# Mutating a nanobody against a DUF2147 domain-containing protein

The target is a DUF2147 domain-containing protein from unclassified Alphaproteobacteria.

Target sequence: MRWLLAAFLLTAAPAQAAPSYIVGTWFGHGQPEDKSSIYIDRMRADGTWQGEYRACSKGKSSGDQIQTGRWKLDGDILTLGVETVGGQFWPRTDTYKMLAHSATAQKYLSIGRNFVYTPQRVADDFKMPSCELTS

Starting nanobody, numbered sequentially rather than by an antibody scheme: QVQLVESGGGLVQAGGSLRLSCAASGRISSNRSDGWFRQAPGKEREFVAVVNWGSGSTDYAHSVKGRFTISRDNAKNTVYLQMNSLKPEDTAVYYCAVLEFPDPGLPKEYWGQGTQVTVSS

Structure prediction before any mutation:
């Protein structure tokens, strides 16, 4: 009695890539210890990005800015290729190390600034809140 | 008070070279980008070159890549633009600029008053 071991050649269909966990709209504070500034990062599936920033002081806005560019995630390294700042073309590269993520939150280190940020996922139509609501 | 002062502009024949300098005075954070922009008559101001202070990485407009080189001298707080193989289409007012990322605060732009570069055929 010989049992023939049939080798199963599993032909897997090509796995469709899951959407990146980076994609979405994220709300946070500019520094972990400083609630005087707030930001929204809109990370789009086509690799584009828009950052909205508001400086707050004693419940009042002291300035707003919009930045645009592209993002790329290689492993746990997020590269943000900034293209415009305040409507002016200012190319630069910012690099972040992704430390943790879930469906509702991220934690990442700005390598150049050595700060850790903890933004929360918000709706894609989320609008910048007033500075009074962020104190 | 921050000031940016450009120098080194002038008239040059096509194929020639110029070196622009931009000296910064006053207090500027080291978290910044230093750049060159230009505006030709009847055109919008356009990006030419940038250097990131922290990483030292550079970027260039496609029209100048391989001909222009941005560099800096950190001790002199000065940025340079070496312009080689100049063409008549490089004729413009050249502006030095700094984008500072203060902590805390929003990014700030500083602009020089410009220096004329004229390239004759």
């Amino acid at each position: 009695m010989r049992w023939l071991l049939a080798a199963f050649l599993l032909t897997a269909a090509p796995a469709q890539a899951a959407p990146s966990y980076i994609v979405g709209t994220w709300f946070g504070h500019g520094q972990p210890e400083d609630k005087s500034s707030i930001y929204i990062d809109r990370m789009r599936a086509d690799g584009t990005w828009q950052g909205e920033y508001r400086a707050c002081s004693k419940g009042k806005s002291s300035g707003d800015q919009i930045q645009t560019g592209r993002w790329k995630l290689d492993g746990d390294i997020l590269t943000l290729g900034v293209e415009t700042v305040g409507g002016q073309f200012w190319p630069r590269t910012d690099t972040y190390k992704m430390l943790a993520h879930s469906a509702t939150a991220q934690k990442y280190l700005s390598i150049g600034r050595n700060f850790v940020y903890t933004p929360q996922r918000v709706a894609d139509d989320f609008k910048m809140p007033s500075c009074e609501l962020t104190s | 008070q921050v000031q940016l002062v450009e120098s080194g502009g002038g008239l040059v024949q096509a194929g020639g070279s110029l070196r622009l300098s931009c000296a910064a005075s006053g207090r500027i954070s080291s978290n910044r980008s230093d750049g060159w922009f230009r505006q030709a008559p009847g055109k919008e101001r356009e990006f030419v070159a940038v250097v990131n202070w922290g990483s030292g990485s550079t970027d260039y407009a496609h029209s100048v890549k391989g001909r222009f080189t941005i560099s800096r001298d950190n001790a002199k707080n000065t940025v340079y633009l070496q312009m080689n193989s100049l063409k008549p289409e490089d004729t413009a007012v050249y502006y030095c600029a700094v984008l500072e990322f203060p902590d805390p605060g929003l990014p700030k732009e500083y602009w020089g008053q410009g220096t004329q570069v004229t390239v004759s055929s």

Every structure and effect on binding described here comes from computation, not experiment.

## Step 1: L99→F

Q: L99, in the binder's CDR3, rests against target V85 and W90. Is the L99→F variant predicted to bind more strongly or more weakly than the starting design?

A: Far more weakly. No reliable binding pose emerges, perhaps because the rigid ring is too bulky here.

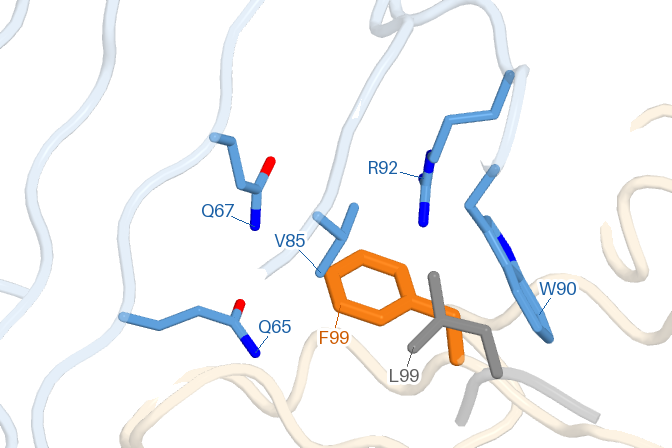
L99→F near target V85, W90 and R92, with the old side chain gray, the new one orange and target residues blue. Only one of the repeated predictions is pictured each time, with dashes for its possible hydrogen bonds; some don't hold up in repeat predictions, and the text doesn't count them.

## Step 2: L99→Q

Q: Could L99→Q, a polar replacement beside target V85 and W90, boost predicted binding?

A: Yes, it likely does, and it becomes the running best. Q99 keeps both contacts and adds a hydrogen bond to target R92, suggesting that a flexible amide suits this partly polar spot.

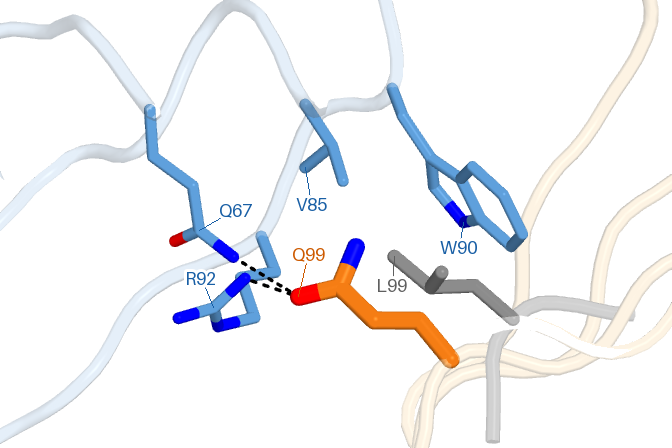
L99→Q beside target V85, W90 and R92.

## Step 3: P104→G

Q: CDR3's P104 has no lasting target contact. Would you expect P104→G to help engagement?

A: No, it should hinder it severely. No dependable pose is found, and the contacts offer no explanation.

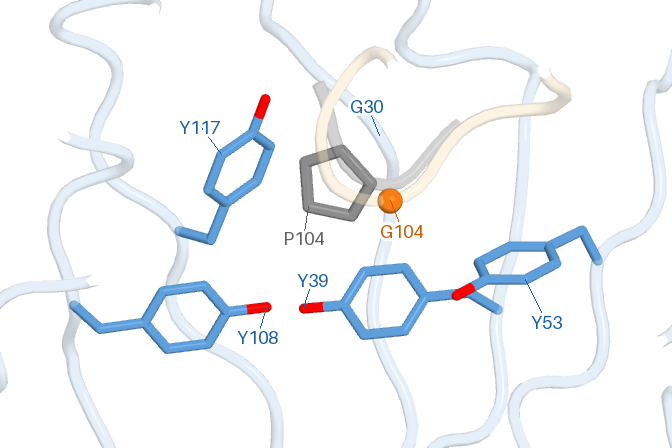
P104→G near target Y39, Y53 and Y117.

## Step 4: N31→Q + V98→L + F101→W

Q: CDR1's N31 touches target R113; in CDR3, V98 grazes target W90 and F101 lies against target R92. True or false: N31→Q + V98→L + F101→W leaves predicted binding about level?

A: True, so the mutations are dropped. Q31 hydrogen-bonds to the target's G112 backbone and W101 to its D94, without net benefit.

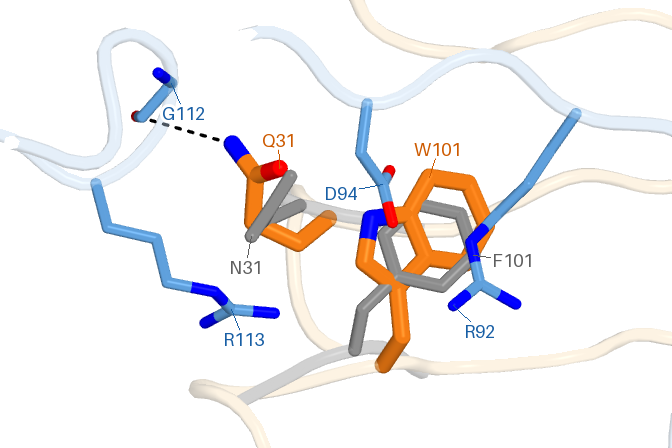
F101→W and N31→Q with target R92, D94, G112 and R113.

## Step 5: P107→V

Q: CDR3's P107 sits against target Y53. Does P107→V make a stronger or weaker predicted binder?

A: Stronger, and it is kept. The V107 backbone hydrogen-bonds to target Q65, and that of binder G105 to target Q67, although Q99 loses its bond to target R92. Replacing proline frees a backbone NH, which may help the loop pair with this strand.

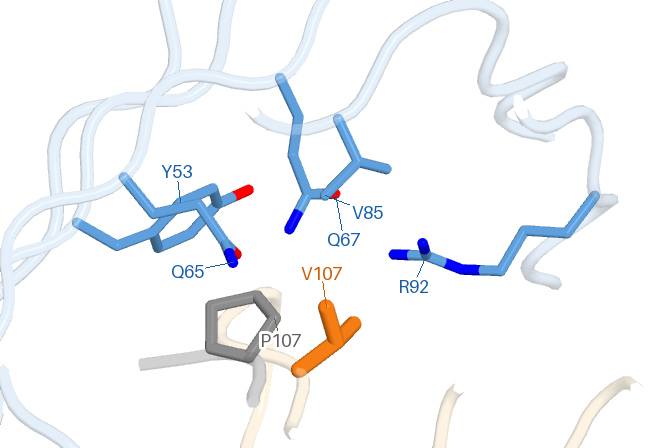
P107→V with target Y53, Q65 and Q67.

## Step 6: A97→Y + P102→G + V107→I + E109→A

Q: In CDR3, A97 and E109 contact target W90, P102 brushes target Q31 and R113, and V107 bonds to target Q65. Could A97→Y + P102→G + V107→I + E109→A boost binding?

A: No, predicted binding falls sharply. Y97 still meets target W90, but A109 and framework W111 lose it. Disturbed packing there is plausible, though no single mutation can be blamed.

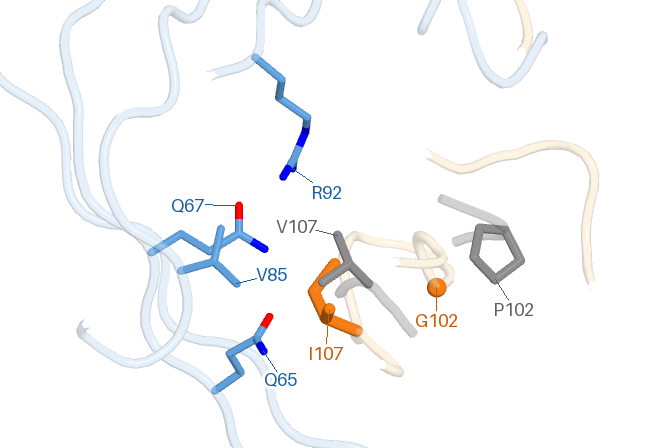
V107→I and P102→G with target Q65, V85 and R92.

## Step 7: S33→N + P102→I + P104→G

Q: CDR1's S33 hydrogen-bonds to target W90, P102 skims target Q31 and R113, and P104 now leans on target Y117. Would you expect S33→N + P102→I + P104→G to help?

A: Yes, it should, and all three carry forward. N33 and I102 make only light contact, while the G104 and G105 backbones bond to target Y117 and R92, respectively. P104→G alone hurt in step 3, so its effect apparently depends on the surrounding sequence.

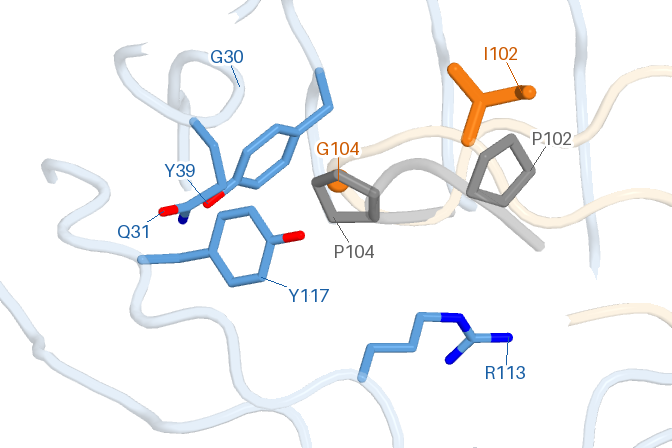
P104→G and P102→I with target Q31, R113 and Y117.

## Step 8: A97→W + Q99→I + D103→I + L106→Y

Q: In CDR3, A97 and Q99 touch target W90, D103 hydrogen-bonds to target Q31, S37 and Y117, and L106 covers target Y53, A55 and Q65. True or false: A97→W + Q99→I + D103→I + L106→Y matches the running best?

A: False; predicted binding is far worse, with no credible pose. Added bulk and lost polar groups could both contribute.

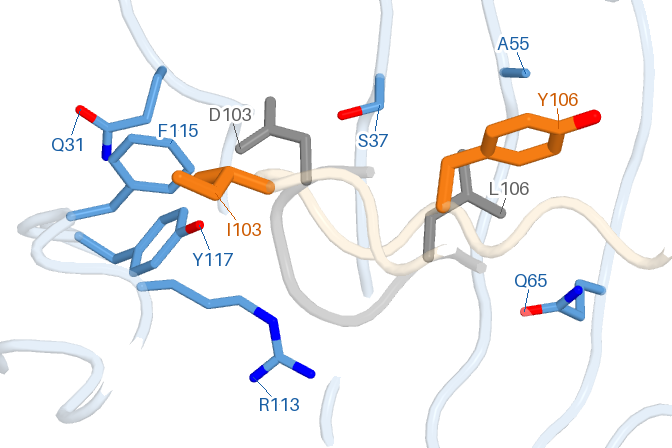
D103→I and L106→Y, overlaid on the earlier design's pose, with target Q31, S37, A55 and Q65.

## Step 9: D103→M

Q: D103 bonds to the target's Q31 backbone, S37 and Y117. Is the D103→M variant a stronger or weaker predicted binder?

A: Weaker. Methionine fits against target G30, S37 and Y39 but makes none of those hydrogen bonds, and packing apparently cannot replace them.

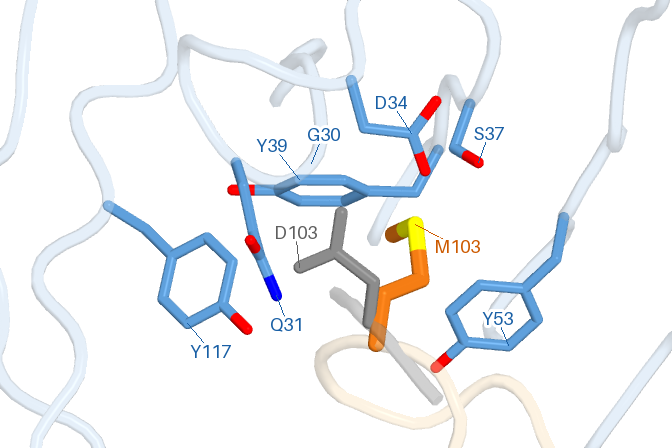
D103→M among target G30, Q31, S37, Y39 and Y117.

## Step 10: N33→L

Q: N33 only grazes target W90, P91 and R92. Could N33→L boost binding?

A: No, predicted binding stays level, so N33 remains. Leucine settles against target R92 while binder G105 loses its bond to that residue, possibly an even trade.

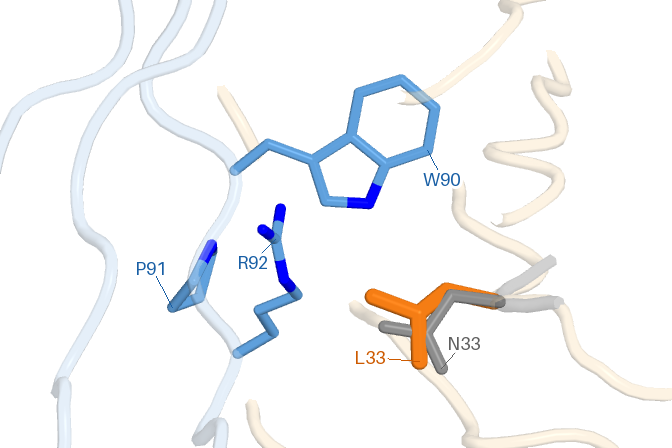
N33→L beside target W90, P91 and R92.

## Step 11: N31→I + R32→D + D34→M + E109→S

Q: In CDR1, N31 brushes target R113, while R32 and D34 lack stable contacts; CDR3's E109 rests on target W90. Would you expect N31→I + R32→D + D34→M + E109→S to aid engagement?

A: Yes, it should, and this becomes the running best. D32 forms a salt bridge with target R113, despite the like charge of target D94 nearby. S109 retains the tryptophan contact, while I31 and M34 make no steady contact. The credit belongs to the set.

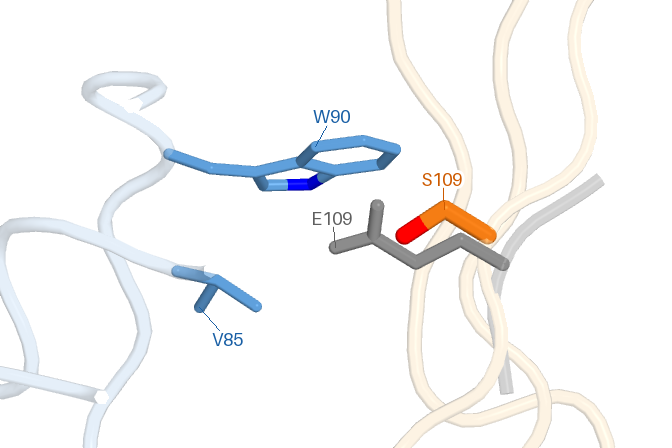
E109→S beside target V85 and W90.

## Step 12: D32→K + D103→H + G104→L

Q: D32 pairs with target R113, D103 bonds to target Q31, S37 and Y117, and G104's backbone bonds to that same tyrosine. True or false: D32→K + D103→H + G104→L leaves binding about equal?

A: False; the variant is predicted to bind far worse. K32 pairs with target D94 but approaches the target's positive R92, and L104 nestles against target Y39 and Y117. H103 bonds to target D34 and S37 but loses Q31 and Y117, a plausible cost given step 9.

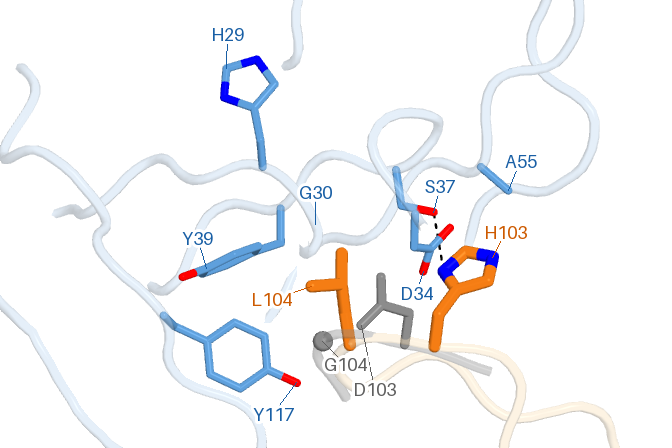
D103→H and G104→L with target D34, S37, Y39 and Y117.

## Step 13: G104→V

Q: G104 holds target Y117 through its backbone. Does G104→V strengthen or weaken predicted binding?

A: It strengthens it and is kept. Valine preserves the bond and adds packing against target Y39, Y53 and Y117, probably filling an aromatic hollow that glycine leaves empty.

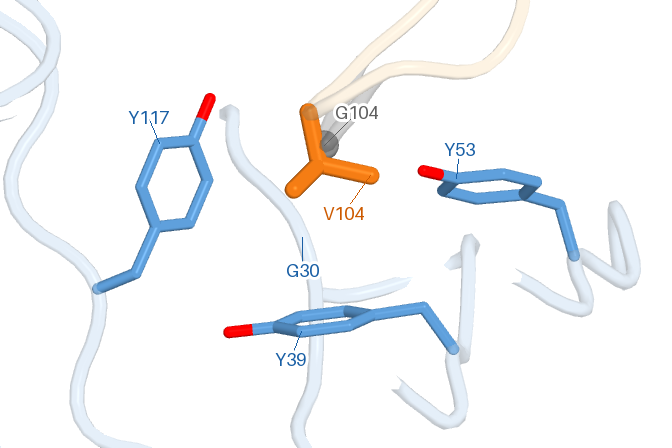
G104→V among target Y39, Y53 and Y117.

## Step 14: V50→M + F101→W + V104→F + G105→K

Q: CDR2's V50 skims target W90 and P91, F101 contacts target R113 and F115, V104 sits among the tyrosines, and G105 bonds to target Q67 and R92. Could V50→M + F101→W + V104→F + G105→K boost binding?

A: No, predicted binding drops steeply, even though F104 reaches target Y96 and Y108 and K105 forms a salt bridge with target D41. Binder N33 and S109 lose interactions with target W90, hinting that the added bulk shifts the fit.

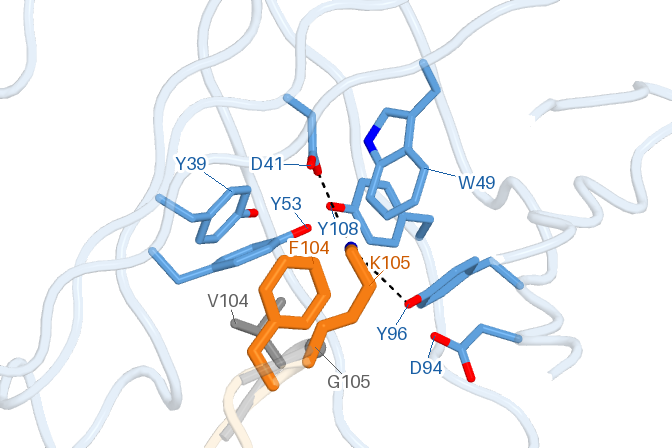
G105→K and V104→F with target Y39, D41, Y53 and Y96.

## Step 15: D32→N

Q: D32 makes a salt bridge with target R113. Would you expect D32→N to help engagement?

A: No, predicted engagement seems unaffected, and D32 stays. N32 merely brushes target R92 and R113, suggesting that the bridge contributes little.

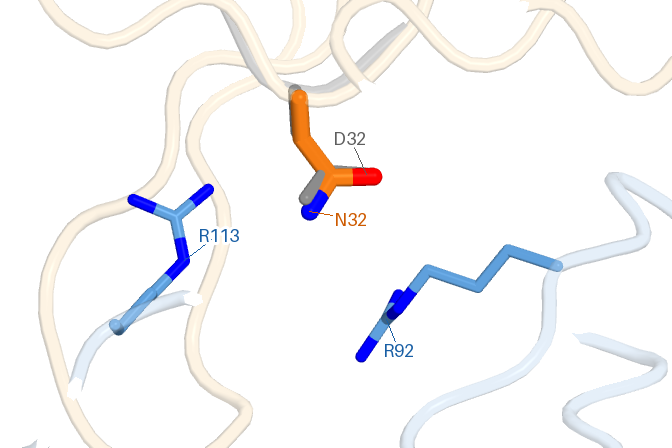
D32→N near target R92 and R113.

## Step 16: F101→S + D103→S + V107→T + S109→N

Q: F101 contacts target R113 and F115, D103 lies against target G30, Q31 and S37, V107 bonds to target Q65, and S109 touches target W90. True or false: F101→S + D103→S + V107→T + S109→N matches the running best?

A: False; modelled binding is much worse. T107 bonds to target Q65, but the other new residues make only glancing contact, so lost packing probably contributes.

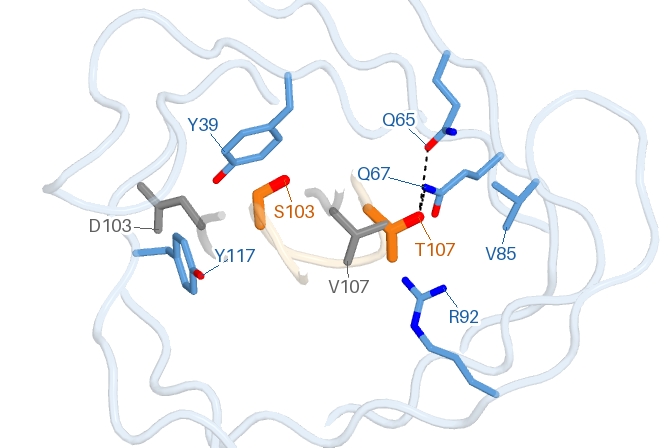
D103→S and V107→T, with the old binder overlaid on the new pose, near target Y39, Q65 and Y117.

## Step 17: D32→M

Q: D32→M replaces the charged partner of target R113 with a nonpolar side chain. Is the variant a stronger or weaker predicted binder?

A: Neither, it is about on par, so D32 is retained. M32 lies against target R92, and the salt bridge again appears dispensable.

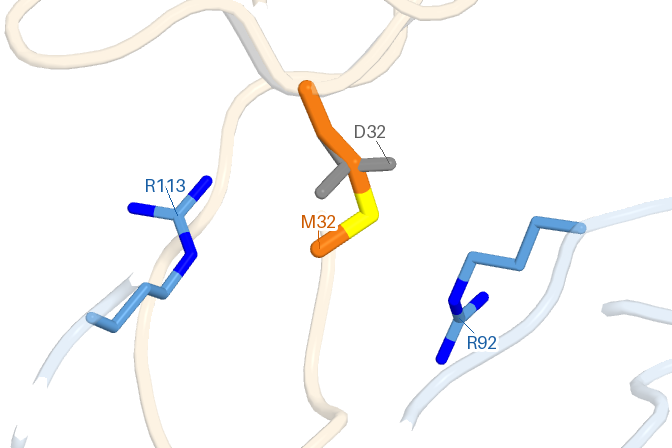
D32→M near target R92 and R113.

## The overall best design

The best design comes from step 13 and is predicted to bind far better than the start. It carries N31→I + R32→D + S33→N + D34→M + L99→Q + P102→I + P104→V + P107→V + E109→S.

Final sequence: QVQLVESGGGLVQAGGSLRLSCAASGRISSIDNMGWFRQAPGKEREFVAVVNWGSGSTDYAHSVKGRFTISRDNAKNTVYLQMNSLKPEDTAVYYCAVQEFIDVGLVKSYWGQGTQVTVSS

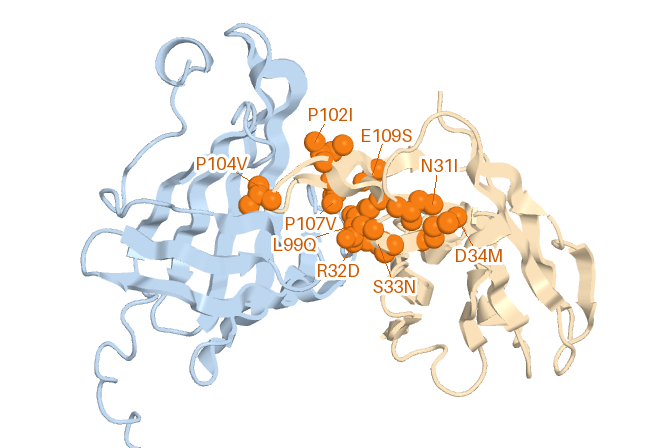
The final complex, with the target pale blue, the binder pale orange and side chains that differ from the start as orange spheres.

## What this target wants from a binder

The predictions favor a close fit around the target's Q88–P91 loop, especially W90. Framework aromatics F37, F47 and W111 supply it, together with small side chains at 97 and 109 and glutamine at 99.

Along CDR3, they favor an aromatic at 101, a hydrogen-bonding aspartate at 103 and a compact valine at 104 against target Y39, Y53 and Y117. L106 adds packing, while glycine at 105 and valine rather than proline at 107 offer backbone bonds to target Q67 and Q65. Binder position 32 is tolerant, accepting aspartate, asparagine or methionine.

They disfavor phenylalanine at 99, methionine at 103, and combinations that load CDR3 with bulky residues or trim both 101 and 103 to serine. Extra contacts alone do not ensure better predicted binding.